Interviewer: The target is a bacterial malonate decarboxylase acyl carrier protein: MEHLEFRFPGRPGLVWKAEGKLVGVVGSGNLEVLIEPADLKGDCLATISTSIVGFGETWRQVLTDFMERHTLSDIRISINDGGATPAVVSLRLDQAVADYLGAAR

The starting minibinder is: NKEELEKELEELKRIIDILDGILNYLYIIKIKKEVKEKYPKLYEKVEKAEKPVLEIYKEVMKRYIEIVRKLQ

Predicted complex (target, then binder):
């Protein structure tokens, strides 16, 4: 089991409207993604617990690309991975954001 | 129409979860060097199947996100 943590600058001016509320949870099995609001001074934090060791730079790249295609701030992303490919991770992250923003209105 | 979209969303979620598991097992088999050496024909089939299954996964996910946005 490997644990990773990445902090990213968020986009200035974005404000979460759903206080203390519902997160996007993407399916069980080999990958679970939880998105929740967090007071991070505008930043975003991603924490990963993965059963696959040695892919830290791959995780960084996937998350960097994800952050570049979404406008997010003050978000904690928690990932439990049992062996998902980078493509699946990327798509599950997109799913989680869509669910999260849908719940936030 | 909203009720129909919500039903479709739940079905797509189940399909996504199934495809996710399939892709995981295809990947696990692909990274095992023992399988490539002992079962080269199986390995070849797994390698060829991964991309088509991923393309289906992408299409299902695209529809899922479209419905989530419609229900907002």
């Amino acid at each position: 089991m490997e644990h990773l943590e990445f902090r990213f600058p968020g986009r200035p001016g974005l404000v979460w409207k759903a206080e203390g509320k519902l997160v996007g949870v993407v399916g069980s099995g080999n990958l679970e993604v939880l998105i929740e609001p967090a007071d991070l001074k505008g930043d975003c934090l991603a924490t990963i617990s993965t059963s696959i060791v040695g892919f830290g730079e791959t995780w960084r790249q996937v998350l960097t690309d994800f952050m570049e295609r979404h406008t997010l701030s003050d978000i904690r992303i928690s990932i439990n991975d049992g062996g998902a490919t980078p493509a699946v991770v990327s798509l599950r992250l997109d799913q989680a954001v869509a669910d999260y923003l849908g719940a936030a209105r | 129409n909203k009720e129909e979209l919500e039903k479709e969303l739940e079905e797509l979620k189940r399909i996504i979860d199934i495809l996710d598991g399939i892709l995981n097992y295809l990947y696990i088999i692909k990274i095992k060097k023992e399988v490539k050496e002992k079962y080269p024909k199986l390995y070849e089939k797994v390698e060829k199947a991964e991309k088509p299954v991923l393309e289906i996964y992408k299409e299902v996910m695209k529809r899922y996100i479209e419905i989530v946005r419609k229900l907002q």

Designer: All the structures and outcomes we discuss are computed predictions, untested by experiment.

Interviewer: Binder L54, in helix 3, rests on target A87. What does L54V do?

Designer: Predicted affinity is lower, and the binder's placement becomes uncertain. Valine may be too short to reach that small alanine.

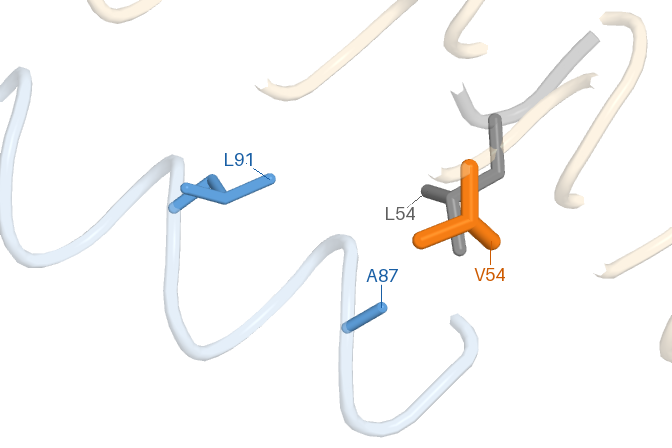
L54V near target A87 and L91, with the old side chain gray, the new one orange and target residues blue. Only one of the repeated predictions is pictured each time, with dashes for its possible hydrogen bonds; the description keeps to bonds found in a majority of the models.

Interviewer: Further along, I65 lies against target D94, Q95 and A98. How about I65Y?

Designer: Computed binding goes down sharply, with no reliable docking. The tyrosine ring is probably too bulky to fit against the target helix.

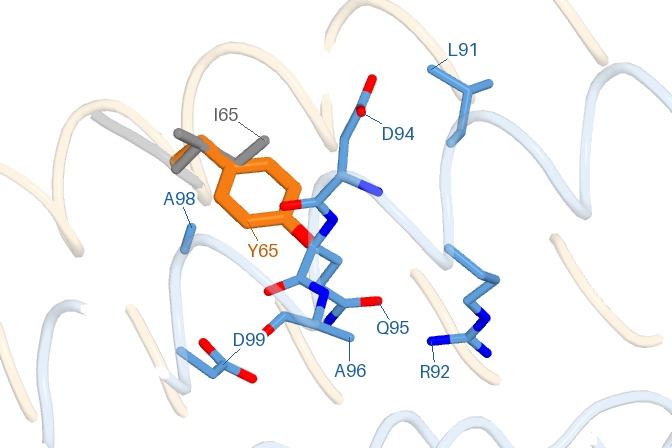
I65Y overlaid on the earlier pose, near target D94, Q95 and A98.

Interviewer: And M61R, where methionine meets target L91 and Q95?

Designer: It is strongly disfavored by the calculation, which finds no convincing complex. Burying a charge beside the target's leucine is likely to be costly.

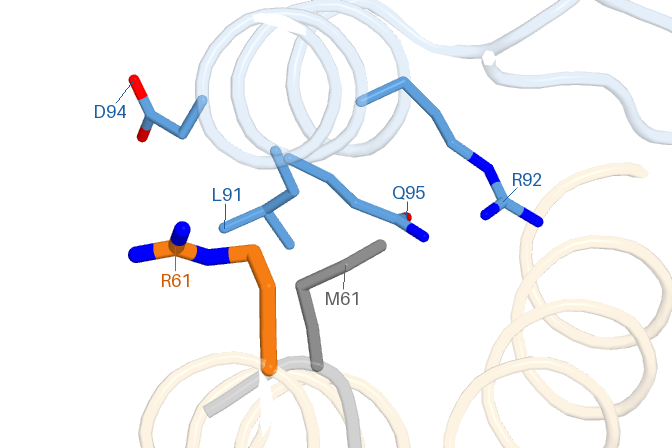
M61R beside target L91 and Q95.

Interviewer: In helix 1, D20 leans on target R92 and forms a salt bridge with it. What happens with D20S?

Designer: Predicted affinity is about the same, so the template stays. Serine only grazes target G29, N30, V88 and R92, while binder N24 gains contact with G29. The salt bridge seems dispensable, or its loss is offset.

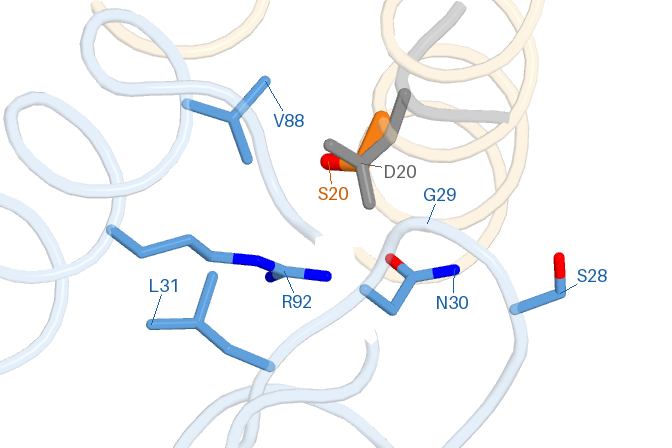
D20S among target G29, N30, V88 and R92.

Interviewer: Y64 contacts target Q95 and D99, hydrogen bonding to the latter. What about Y64K?

Designer: That mutant comes out far behind in the prediction and has no dependable placement. Lysine could pair with an aspartate, but apparently cannot replace the ring's packing and hydrogen bond.

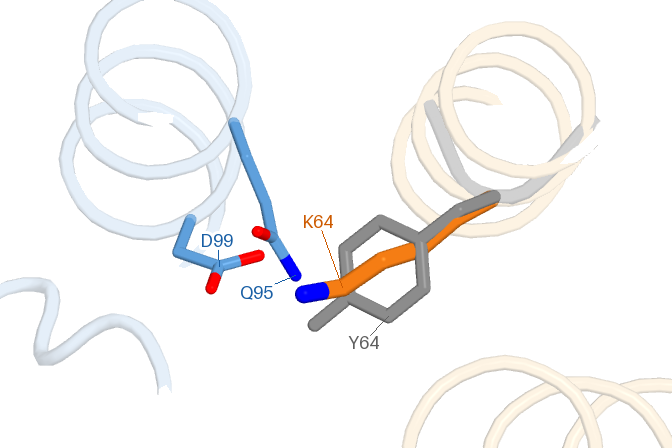
Y64K overlaid on the earlier pose, beside target Q95 and D99.

Interviewer: Q72, at the binder's tip, touches target G102. How does Q72N fare?

Designer: Predicted affinity is higher, and this becomes the template. Asparagine touches the same glycine, so the contacts do not explain the gain.

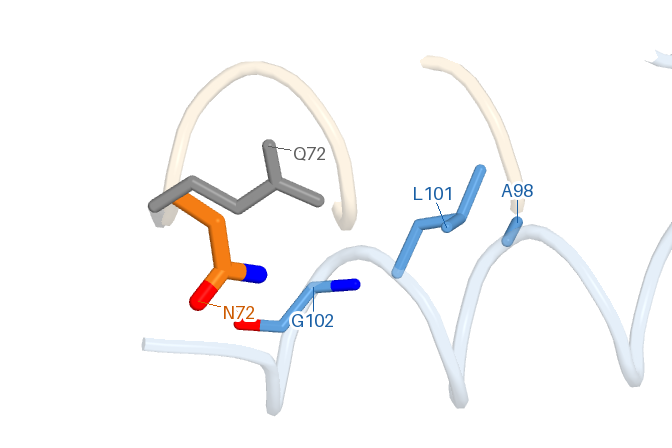
Q72N near target A98, L101 and G102.

Interviewer: In this template, N24 sits against target G29 and hydrogen bonds to its backbone. What does N24D do?

Designer: Computed binding goes down. Aspartate lies against target N30 instead, without that bond. It lacks asparagine's side-chain hydrogen bond donor and, in these surroundings, seems to find no compensating partner.

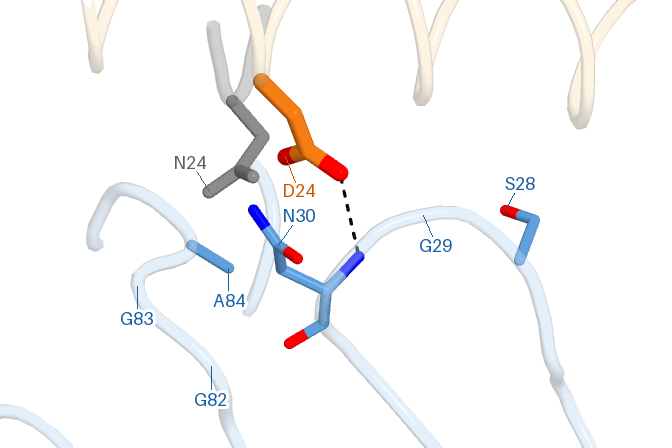
N24D near target G29, N30 and A84.

Interviewer: Y27 rests on target T85. And Y27W?

Designer: The calculation disfavors it. Tryptophan still contacts only T85, so on this template it may add bulk without covering more of the target.

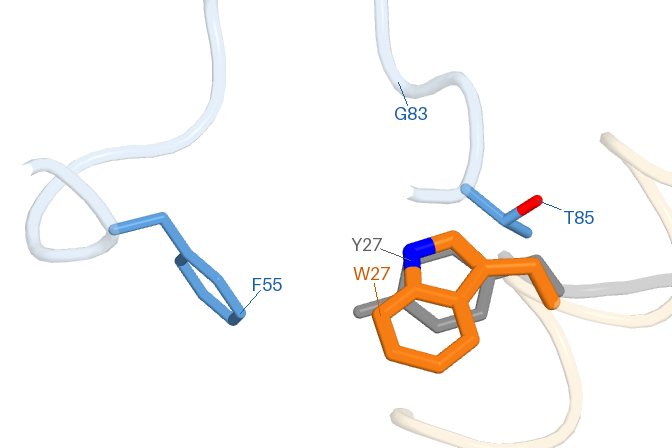
Y27W near target F55, G83 and T85.

Interviewer: Take D20S/N24D/Y27W/Y57L. Beforehand, D20 pairs with target R92, N24 bonds to G29, Y27 touches T85, and Y57 contacts V88 and L91 while hydrogen bonding to R92.

Designer: This mutant comes out ahead in the prediction, and all four mutations enter the template. S20 meets target V88. D24 touches target A84 and hydrogen bonds to N30 and the T85 backbone. W27 spreads over target F55, G83, A84, T85 and P86. L57 keeps only target L91, and binder I65 loses Q95.

Individually, D20S is neutral and N24D and Y27W lose ground, so context matters. The smaller residue at 57 might let helix 1 settle differently, but no mutant isolates Y57L, and the credit belongs to the set.

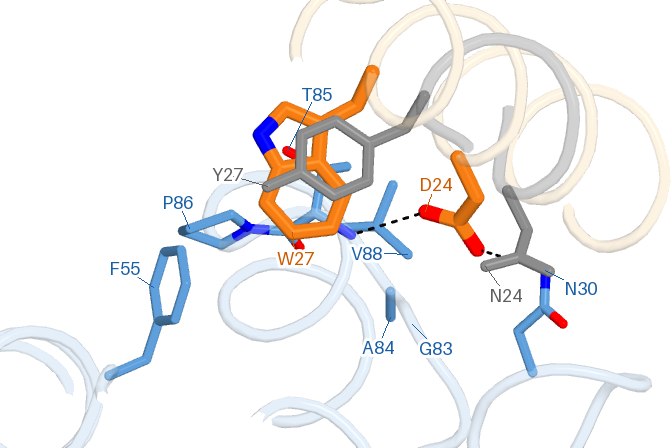
N24D and Y27W with target N30, F55, A84, T85 and P86.

Interviewer: V68 sits on target A98. What comes of V68L?

Designer: Predicted affinity is lower. Leucine reaches target D99 as well as A98, but binder I65 loses target D94. The longer side chain may disturb the packing one turn away.

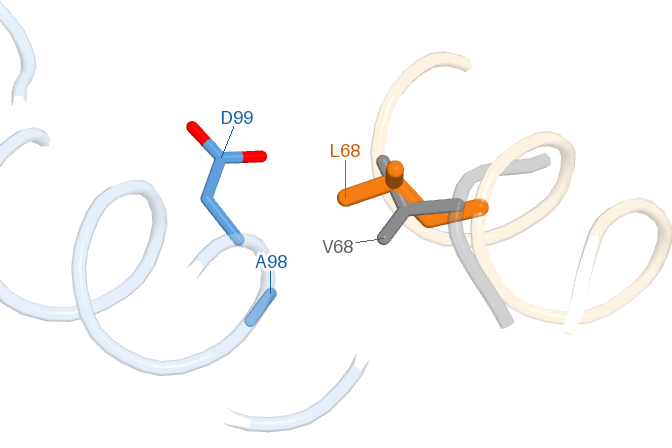
V68L beside target A98 and D99.

Interviewer: E55 has no lasting contact with the target. What about E55A?

Designer: Computed binding is essentially unchanged, and the template keeps glutamate. Alanine makes no steady contact either, as expected outside the interface.

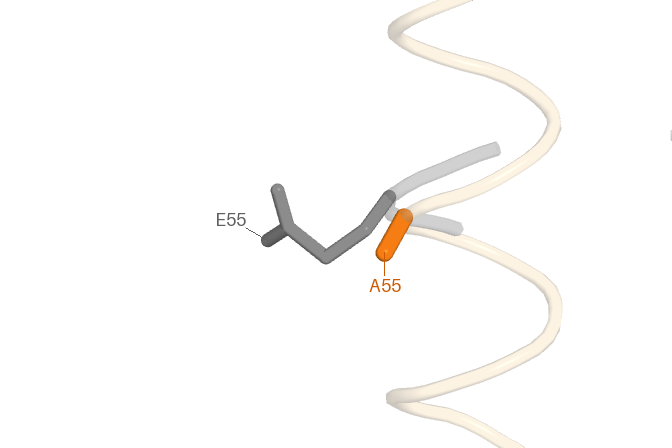
E55A, with no target residue close enough to draw.

Interviewer: Now I16Y/D24T/L57F/I65H. I16 brushes target R92 and Q95, D24 engages N30, A84 and T85, L57 meets L91, and I65 meets D94 and A98.

Designer: Predicted affinity is far lower, and no trustworthy arrangement emerges. Three new rings could crowd the interface, and threonine may lose the aspartate's hydrogen bonds, but the causes cannot be separated.

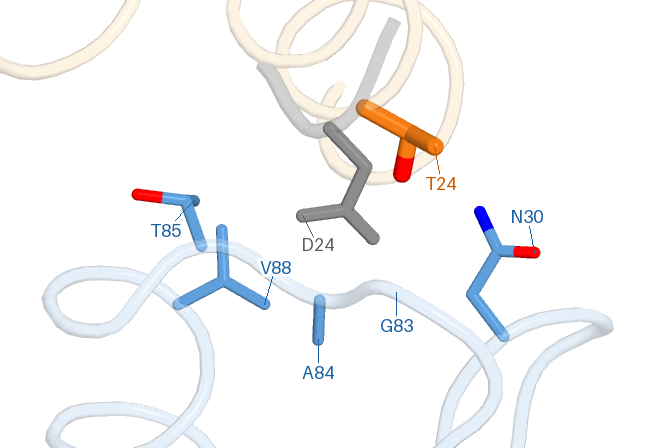
D24T overlaid on the earlier pose, near target N30, A84 and T85.

Interviewer: What of I16H/D17Y/M61F/I65Y? I16 and I65 start with those same contacts, D17 forms a salt bridge with target R92, and M61 lies on L91 and Q95.

Designer: It falls far behind in the prediction, with the docking unresolved. I65Y is already very damaging alone on the starting design and may be enough here, leaving the other three hard to judge.

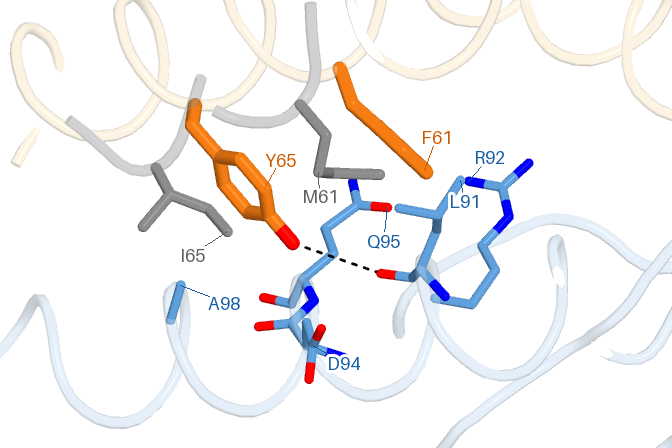
I65Y and M61F near target L91, D94, Q95 and A98.

Interviewer: Binder I28 just skims target G83. How does I28L compare?

Designer: It is about level in the calculation and is not kept. Leucine lightly brushes target I52 and G83, probably too little contact to matter.

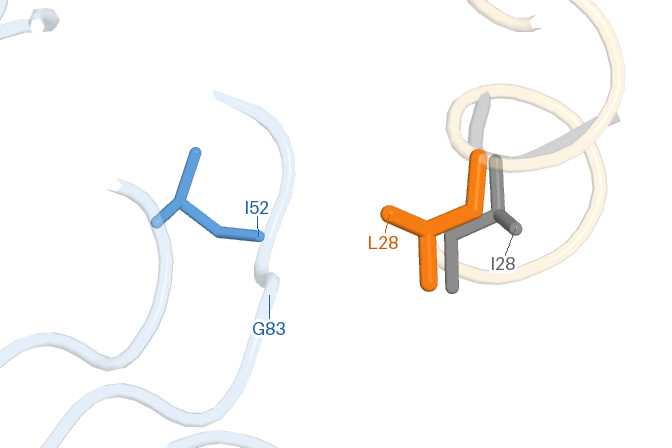
I28L near target I52 and G83.

Interviewer: And I28L/I31L/K33P? Apart from that light touch by I28, none of these binder residues steadily contacts the target.

Designer: Computed binding goes up, making this the template. Binder L31 now nestles against target I52 and F55, while L28 only grazes G83 and P33 has no steady contact. The new hydrophobic packing is a plausible cause, although an effect of proline on the binder's shape cannot be excluded.

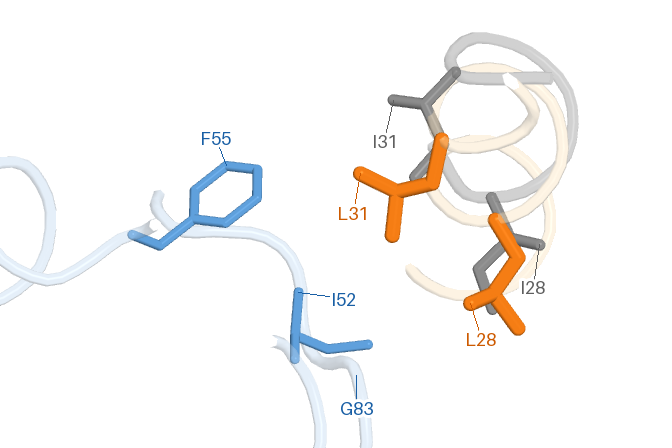
I31L and I28L with target I52, F55 and G83.

Interviewer: Consider D24N/L54I/M61V. Here D24 touches target A84 and bonds to the T85 backbone, L54 rests on A87, and M61 on L91 and Q95.

Designer: The mutant is disfavored by the calculation. N24 lies against target N30 without the backbone bond, I54 retains A87, and V61 hardly reaches L91. Binder W27 also loses target P86, and binder L31 loses F55. The lost bond and shorter side chain at 61 may both loosen the fit.

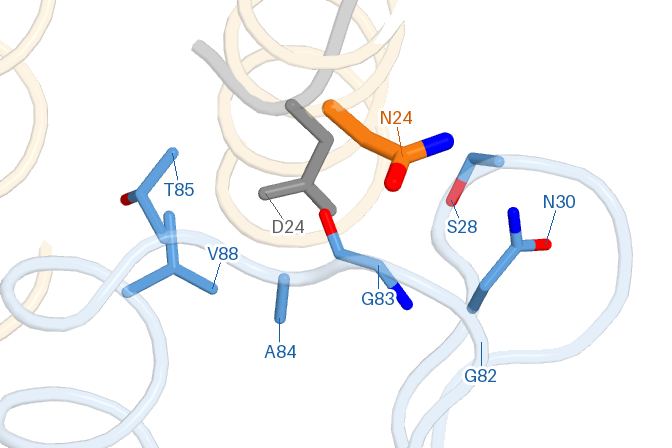
D24N near target N30, A84 and T85.

Interviewer: What does I16W/S20T/G21N/W27N give? I16 skims target R92 and Q95, S20 touches V88, G21 has no steady partner, and W27 covers F55, T85 and P86.

Designer: Computed binding drops steeply, and the binder cannot be placed with confidence. Losing the broad ring at 27 is one likely cost, and extra bulk at the other sites could contribute.

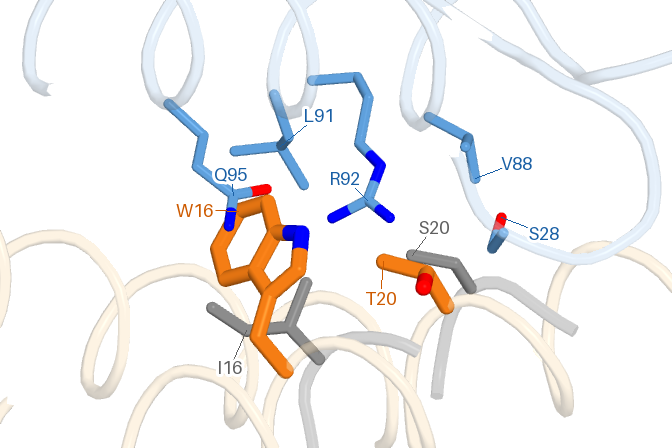
I16W and S20T near target V88, R92 and Q95.

Interviewer: In G21Q/L57W/K58L, the original L57 and K58 both contact target L91, while G21 is free. What is the result?

Designer: Predicted affinity is much lower, with no well-defined complex. Tryptophan may overfill the space at 57 in this template, though either accompanying mutation could also be responsible.

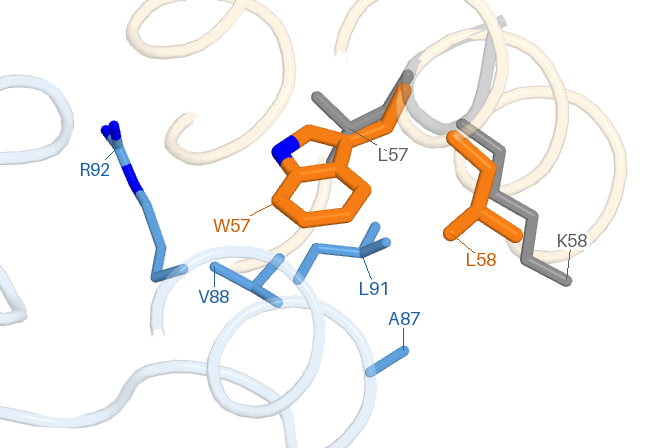
L57W and K58L overlaid on the earlier pose, near target V88, L91 and R92.

Interviewer: L23 presses against target V88. What about L23A?

Designer: It is favored by the calculation and joins the template. Alanine only brushes target T85 and V88, but binder W27 regains G83 and A84, contacts absent in the preceding template. Trimming one side chain may let its larger neighbor sit closer.

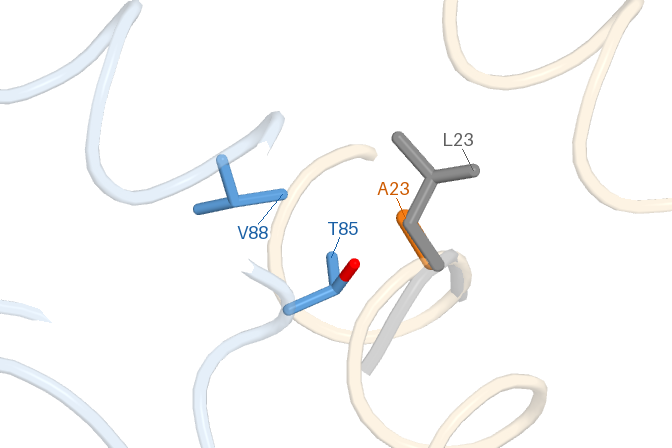
L23A beside target T85 and V88.

Interviewer: Which design is best overall?

Designer: That one, carrying D20S/L23A/N24D/Y27W/I28L/I31L/K33P/Y57L/Q72N. Its predicted affinity is far higher than the starting design's, and its interface is modelled with confidence. The sequence is: NKEELEKELEELKRIIDILSGIADYLWLIKLKPEVKEKYPKLYEKVEKAEKPVLEILKEVMKRYIEIVRKLN

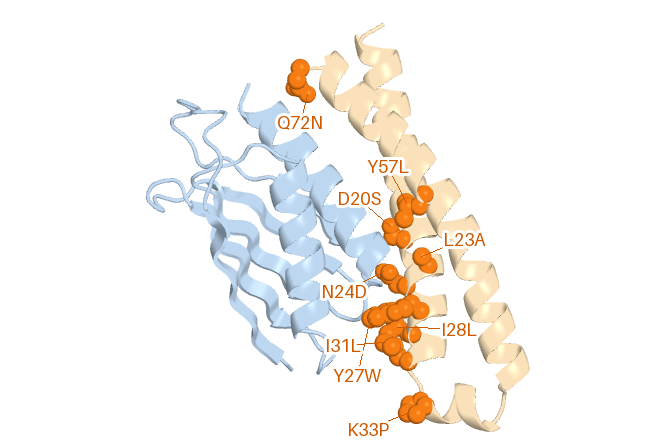
The whole final complex, with the target pale blue, the binder pale orange and side chains that differ from the start as orange spheres.

Interviewer: So what does this target want from a binder?

Designer: On helix 1, the predictions favor a broad aromatic, W27, over target F55 and G83 through P86, together with D24 hydrogen bonding to the target's T85 backbone. That pair is favored alongside the smaller S20 and L57, although each is disfavored alone. A small residue at binder 23 helps in this setting. Binder L31 adds hydrophobic contact with target I52 and F55, and binder D17 retains a salt bridge to target R92.

On helix 3, they favor nonpolar side chains of fitting length: L54 on target A87, L57 and M61 on target L91, and I65 and V68 around target A98. Binder Y64 supplies a ring and a hydrogen bond at target D99, and asparagine is preferred to glutamine at the tip.

The predictions argue against positive charges at binder 61 or 64, a bulky ring at 65, a shorter side chain at 54 or a longer one at 68. They also favor judging neighboring positions together, since a mutation that loses alone can belong to a better combination.